# Substitutions in a nanobody against ribosomal protein bS20

An asparagine projects from a helix of the bacterial small ribosomal subunit protein bS20, offering an amide that can both donate and accept hydrogen bonds. The nanobody examined here is designed to cover this residue and the helical surface around it. Every effect on binding described below, like every structure, comes from computational prediction rather than laboratory measurement.

Target: MANIKSAKKRAEIAERNRQRNVAIKSSVKTAIRKVLETVKENNTEKLVAALNKAYSVIDKAVIKGVLHRNTGARKKSRLTRHVNKQEVPATE

Starting binder: EVQLVESGGGVVQPGGSLRLSCAASGFTISDYNLYWYRQAAGIERELIASILFGDLILYVDSVKGRFTISRDNSENTMYLQMNSLRAEDTGLYYCTAALPGVDPFDDEELAYWGQGTLVTVSS

Residues are numbered sequentially along each chain, not by an antibody scheme. The target's Asn52 forms hydrogen bonds with binder Asn33 and Tyr35 in CDR1, the first binding loop, and with the backbone of Gly101 and Val102 in CDR3. The binder's CDR2 lays Phe53, Leu56 and Leu58 against the helices. Each candidate is built on the running best, initially the starting binder, and compared with it.

## Asp103Asn

Following Asp103Asn, the binder is predicted to bind more tightly. This CDR3 residue rests against target Ala49 before and after, so the contacts do not explain the gain, although a neutral amide may be easier than a charged carboxylate to place beside a methyl group. The substitution is carried forward.

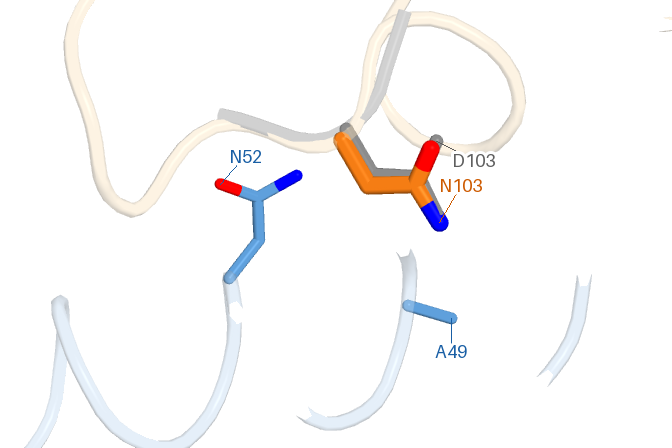
Asp103Asn is shown with the old side chain in gray, the new one in orange, and target Ala49 and Asn52 in blue. In every panel, a dashed line is a polar contact in that particular model; the text goes by what most predictions agree on, which may be fewer bonds.

## Tyr35Phe/Leu56Ile

After Tyr35Phe/Leu56Ile, the binder shows a large loss in predicted affinity and cannot be placed reliably. Phenylalanine lacks the hydroxyl for bonding to target Asn52, while isoleucine reshapes a side chain that fits against target Thr80, Val83 and Asn84. Either could be responsible, and neither is kept.

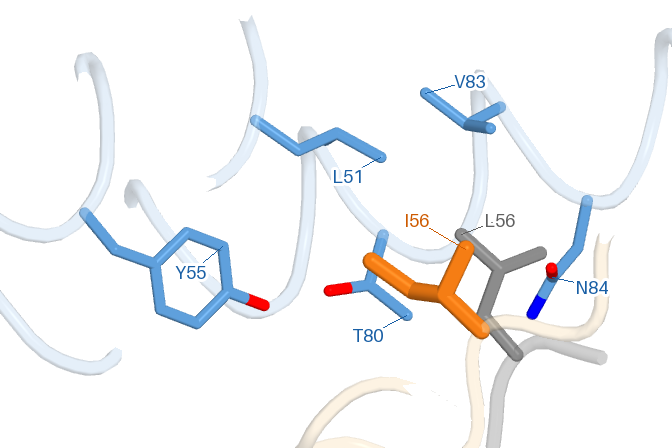
Leu56Ile is shown with target Leu51, Tyr55, Thr80, Val83 and Asn84.

## Leu58Asp

Under Leu58Asp, computed affinity goes down sharply, and no dependable complex emerges. The leucine lies against target Leu47 and Glu87, so aspartate probably removes nonpolar contact while bringing like charges together. Leucine stays.

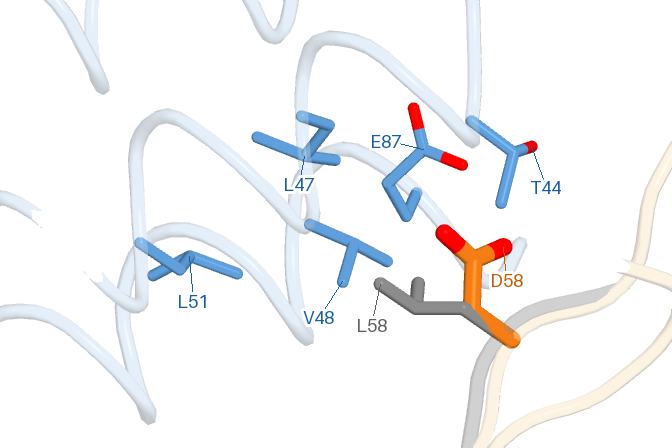
Leu58Asp is overlaid on the earlier pose, near target Leu47, Val48 and Glu87.

## Asn33Arg/Leu58Phe

On this prediction, Asn33Arg/Leu58Phe would make binding much weaker, with the binder's position uncertain. Arginine may be too long to reproduce the hydrogen bond to target Asn52, and a rigid ring may crowd target Leu47 and Glu87. The effects cannot be separated, and the pair is dropped.

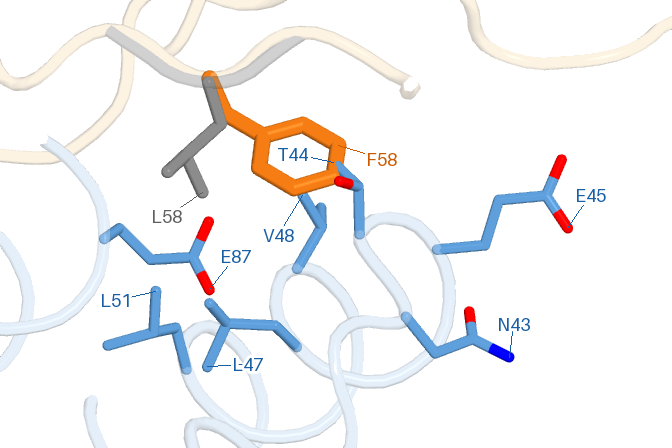
Leu58Phe is overlaid on the earlier pose, near target Thr44, Leu47, Val48 and Glu87.

## Val102Ile

Val102Ile leaves predicted binding essentially where it is. Both residues bond to target Asn52 through the backbone, which an extra side-chain carbon need not disturb. The running best keeps valine.

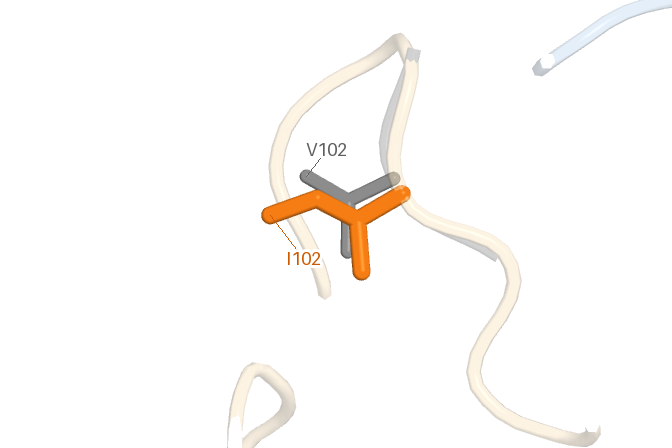
Val102Ile is shown with no target residue close enough to draw.

## Gly101Asp

With Gly101Asp, modelled binding suffers greatly, and the complex becomes uncertain. Glycine supplies a backbone hydrogen bond to target Asn52, and its flexibility and lack of a side chain plausibly permit that close approach. Glycine is retained.

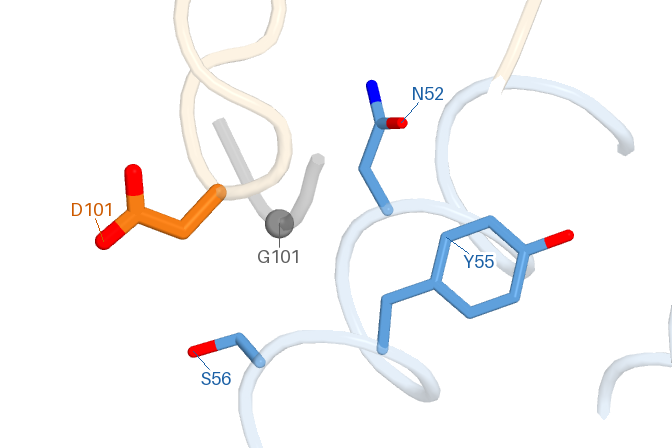
Gly101Asp is shown with target Asn52, Tyr55 and Ser56.

## Gly101Gln/Asn103Tyr

Following Gly101Gln/Asn103Tyr, the binder is expected to bind far less tightly. Gln101 loses the backbone bond to target Asn52 and only grazes target Tyr55, Ser56, Asp59 and Lys76. Tyr103 leaves target Ala49 and merely brushes Ser56.

Binder Val102 also loses its bond to target Asn52, which suggests that the loop has shifted. New packing of binder Tyr35 on target Val48, and of binder Leu52 on target Val48 and Leu51, evidently does not compensate. Both substitutions are discarded.

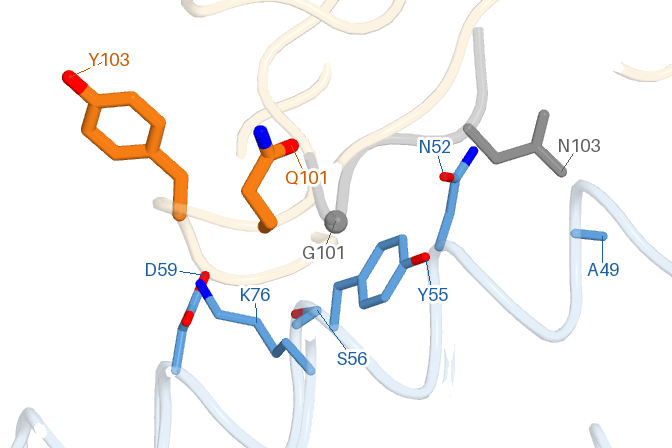
Gly101Gln/Asn103Tyr is shown with target Ala49, Asn52, Tyr55, Ser56, Asp59 and Lys76.

## Phe53Tyr

After Phe53Tyr, predicted affinity is about level with the running best. Either ring lies against target Tyr55 and Lys76, and the added hydroxyl appears to contribute little. Phenylalanine stays.

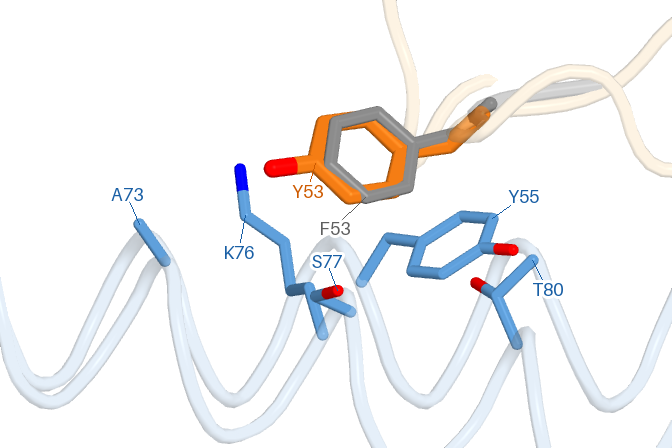
Phe53Tyr is shown with target Tyr55, Ala73, Lys76, Ser77 and Thr80.

## Tyr35Ile

Under Tyr35Ile, computed affinity falls steeply, leaving no trustworthy placement. A short, nonpolar side chain cannot replace the tyrosine's hydrogen bond to target Asn52. Loss of that bond would also fit the earlier candidate containing Phe35, although here the ring disappears too. Tyrosine is retained.

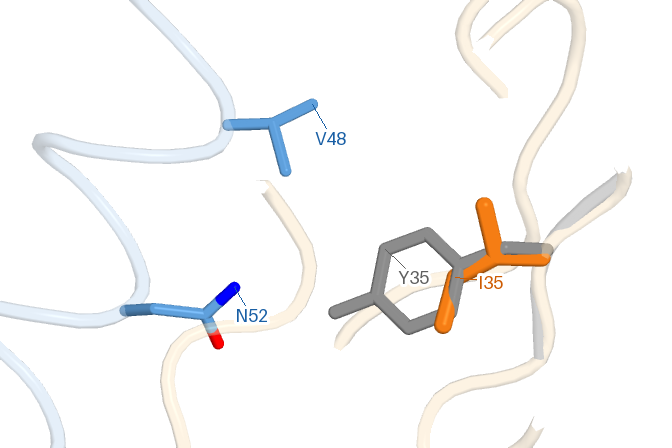
Tyr35Ile is overlaid on the earlier pose, beside target Val48 and Asn52.

## Phe53Gln

On this prediction, Phe53Gln would make binding weaker. Glutamine still meets target Tyr55 but no longer packs against Lys76, while binder Leu52 gains contact with target Val48. Since phenylalanine and tyrosine perform alike, a broad aromatic face probably spans this part of the target better than an amide does. The substitution is dropped.

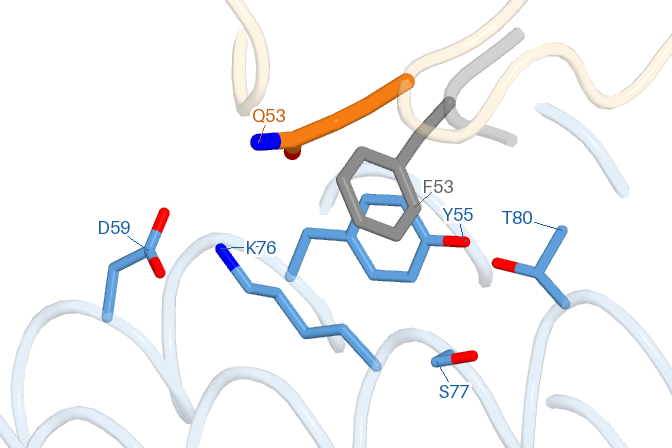
Phe53Gln is shown with target Tyr55, Asp59, Lys76, Ser77 and Thr80.

## Pro100Val

Pro100Val pushes predicted binding upward. Proline only skims target Asn52 and Tyr55, whereas valine settles against Tyr55, and binder Leu52 gains contact with target Val48. Valine's methyl groups may cover the aromatic ring better, and release from proline's backbone constraint may help CDR3 adjust. This candidate, which also carries Asn103, becomes the running best.

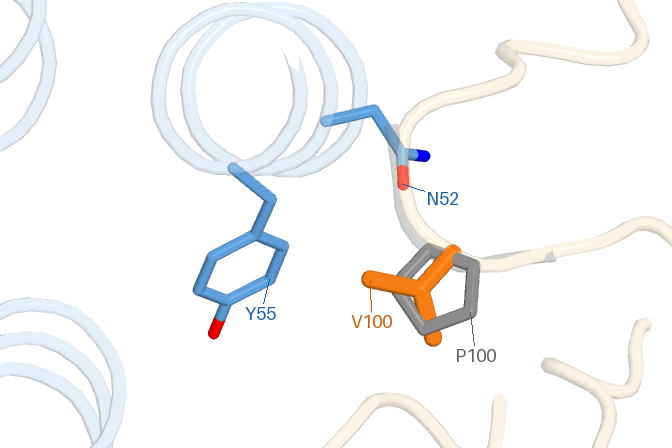
Pro100Val is shown with target Asn52 and Tyr55.

## Val102Ile in the presence of Val100

With Val102Ile in this new background, modelled binding is practically unaffected. The backbone bond to target Asn52 again persists, supporting the inference that the main chain does the work here. Valine remains.

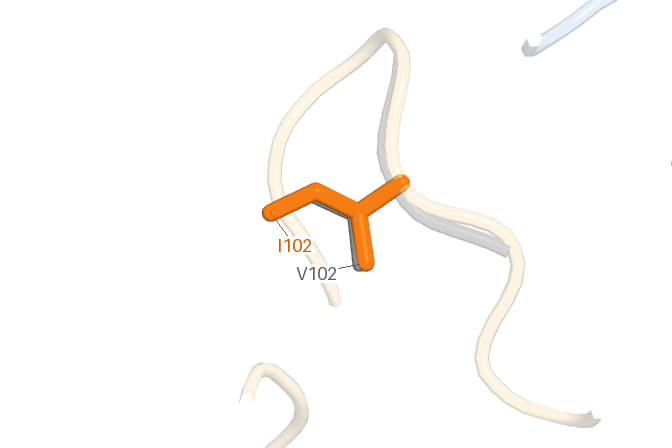
Val102Ile appears without target residues, as none is near enough to draw.

## Leu58Met/Tyr59Phe

Following Leu58Met/Tyr59Phe, the binder is predicted to bind less tightly. Methionine keeps the contacts with target Leu47 and Glu87 and adds Val48, while Phe59 preserves the backbone hydrogen bond to target Thr44. The contacts therefore do not explain the loss, and neither substitution is kept.

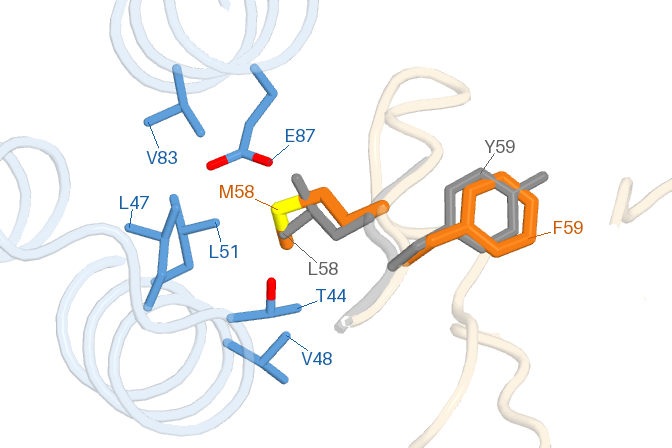
Leu58Met/Tyr59Phe is shown with target Thr44, Leu47, Val48 and Glu87.

## Leu52Asn/Gly101Ala

After Leu52Asn/Gly101Ala, the binder shows a large loss in computed affinity and has no convincing position on the target. A polar amide replaces the leucine lying on target Val48, and a methyl group appears where the backbone approaches target Asn52. Crowding at position 101 would agree with the aspartate and glutamine candidates, but Leu52Asn may contribute as well. Both are discarded.

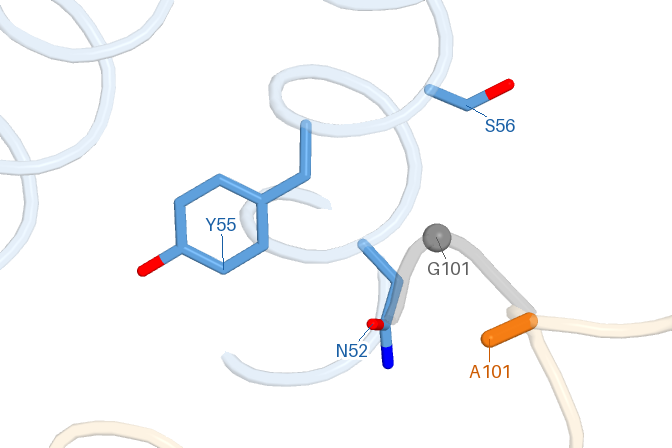
Gly101Ala is overlaid on the earlier pose, beside target Asn52, Tyr55 and Ser56.

## Leu56Gly

Under Leu56Gly, predicted affinity drops sharply, and the bound arrangement is unresolved. Glycine removes the side chain that covers target Thr80, Val83 and Asn84, probably sacrificing nonpolar burial and perhaps loosening CDR2. Leucine stays.

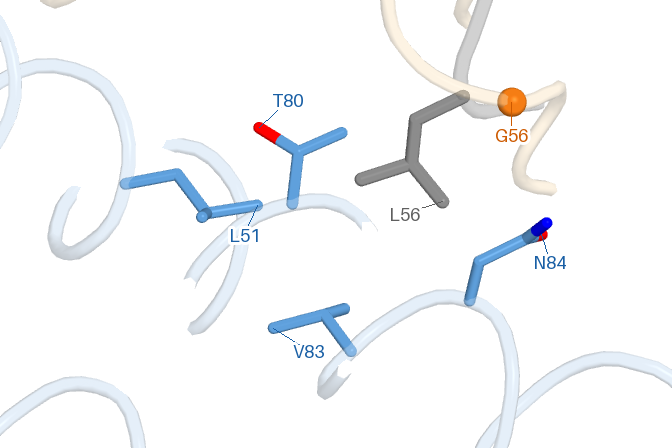
Leu56Gly is overlaid on the earlier pose, near target Leu51, Thr80, Val83 and Asn84.

## Leu56Trp/Phe105Tyr

On this prediction, Leu56Trp/Phe105Tyr would make binding much weaker, again without a reliable complex. Tryptophan may be too bulky for the leucine's place on target Thr80, Val83 and Asn84. Binder Phe105 hardly reaches target Glu45, making its replacement the less likely cause, though the pair cannot settle this. Neither is carried forward.

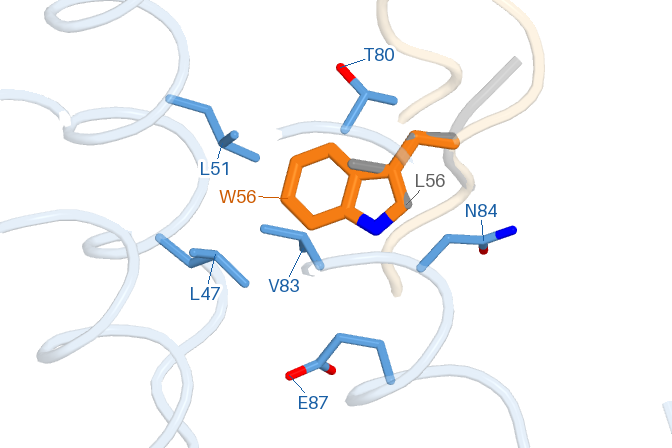
Leu56Trp is shown with target Leu47, Leu51, Thr80, Val83, Asn84 and Glu87.

## Gly54Leu/Phe105Met

Gly54Leu/Phe105Met pushes modelled binding upward. Glycine scarcely meets target Thr80, whereas leucine packs against both Ser77 and Thr80. Met105, like the phenylalanine, only grazes target Glu45, and the binder's framework Leu47 gains contact with target Thr44. Wider coverage by CDR2 is a plausible explanation, but neither substitution is tested alone. Both are kept.

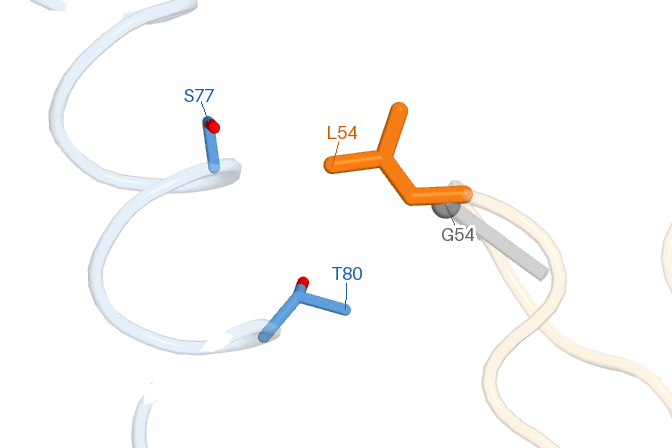
Gly54Leu is shown with target Ser77 and Thr80.

## Gly54Leu/Pro100Val/Asp103Asn/Phe105Met together

The best design overall carries these four substitutions. It is predicted to bind far better than the starting binder, with a confidently modelled interface. In that model, binder Phe53 also reaches target Thr80, and binder Lys64 forms a salt bridge with target Glu87.

Final binder: EVQLVESGGGVVQPGGSLRLSCAASGFTISDYNLYWYRQAAGIERELIASILFLDLILYVDSVKGRFTISRDNSENTMYLQMNSLRAEDTGLYYCTAALVGVNPMDDEELAYWGQGTLVTVSS

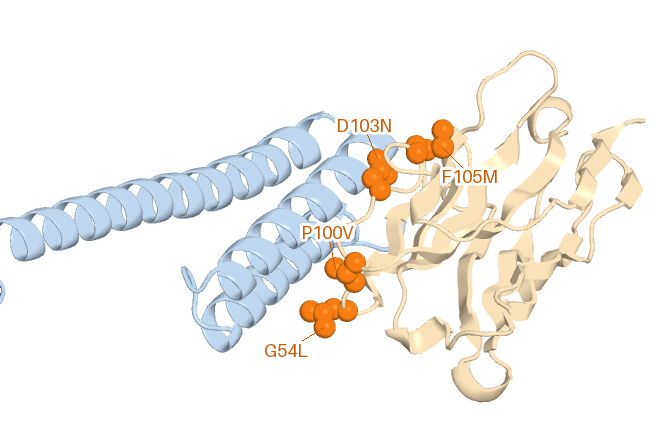
The final complex shows the target in pale blue and the binder in pale orange, with side chains that differ from the start as orange spheres.

## What the target asks of a binder

The predictions favor a binder that surrounds target Asn52 with hydrogen bonds, using Asn33, Tyr35 and the backbone at positions 101 and 102. Position 101 fares best as glycine, while 102 accepts valine or isoleucine. Nearby, they favor valine at 100 against target Tyr55, and neutral asparagine over aspartate at 103 against target Ala49.

In CDR2, they favor an aromatic ring at 53 across target Tyr55 and Lys76, with leucines at 52, 56 and 58 covering the helices. Leucine at 54 extends that surface, although its support comes only in combination with Met105. The changes to avoid, by these predictions, are adding a side chain at 101, giving up the tyrosine at 35 or the ring at 53, placing a negative charge at 58, and removing the side chain at 56. Bulky aromatics at 56 and 58 also look unfavorable, on the weaker evidence of paired substitutions.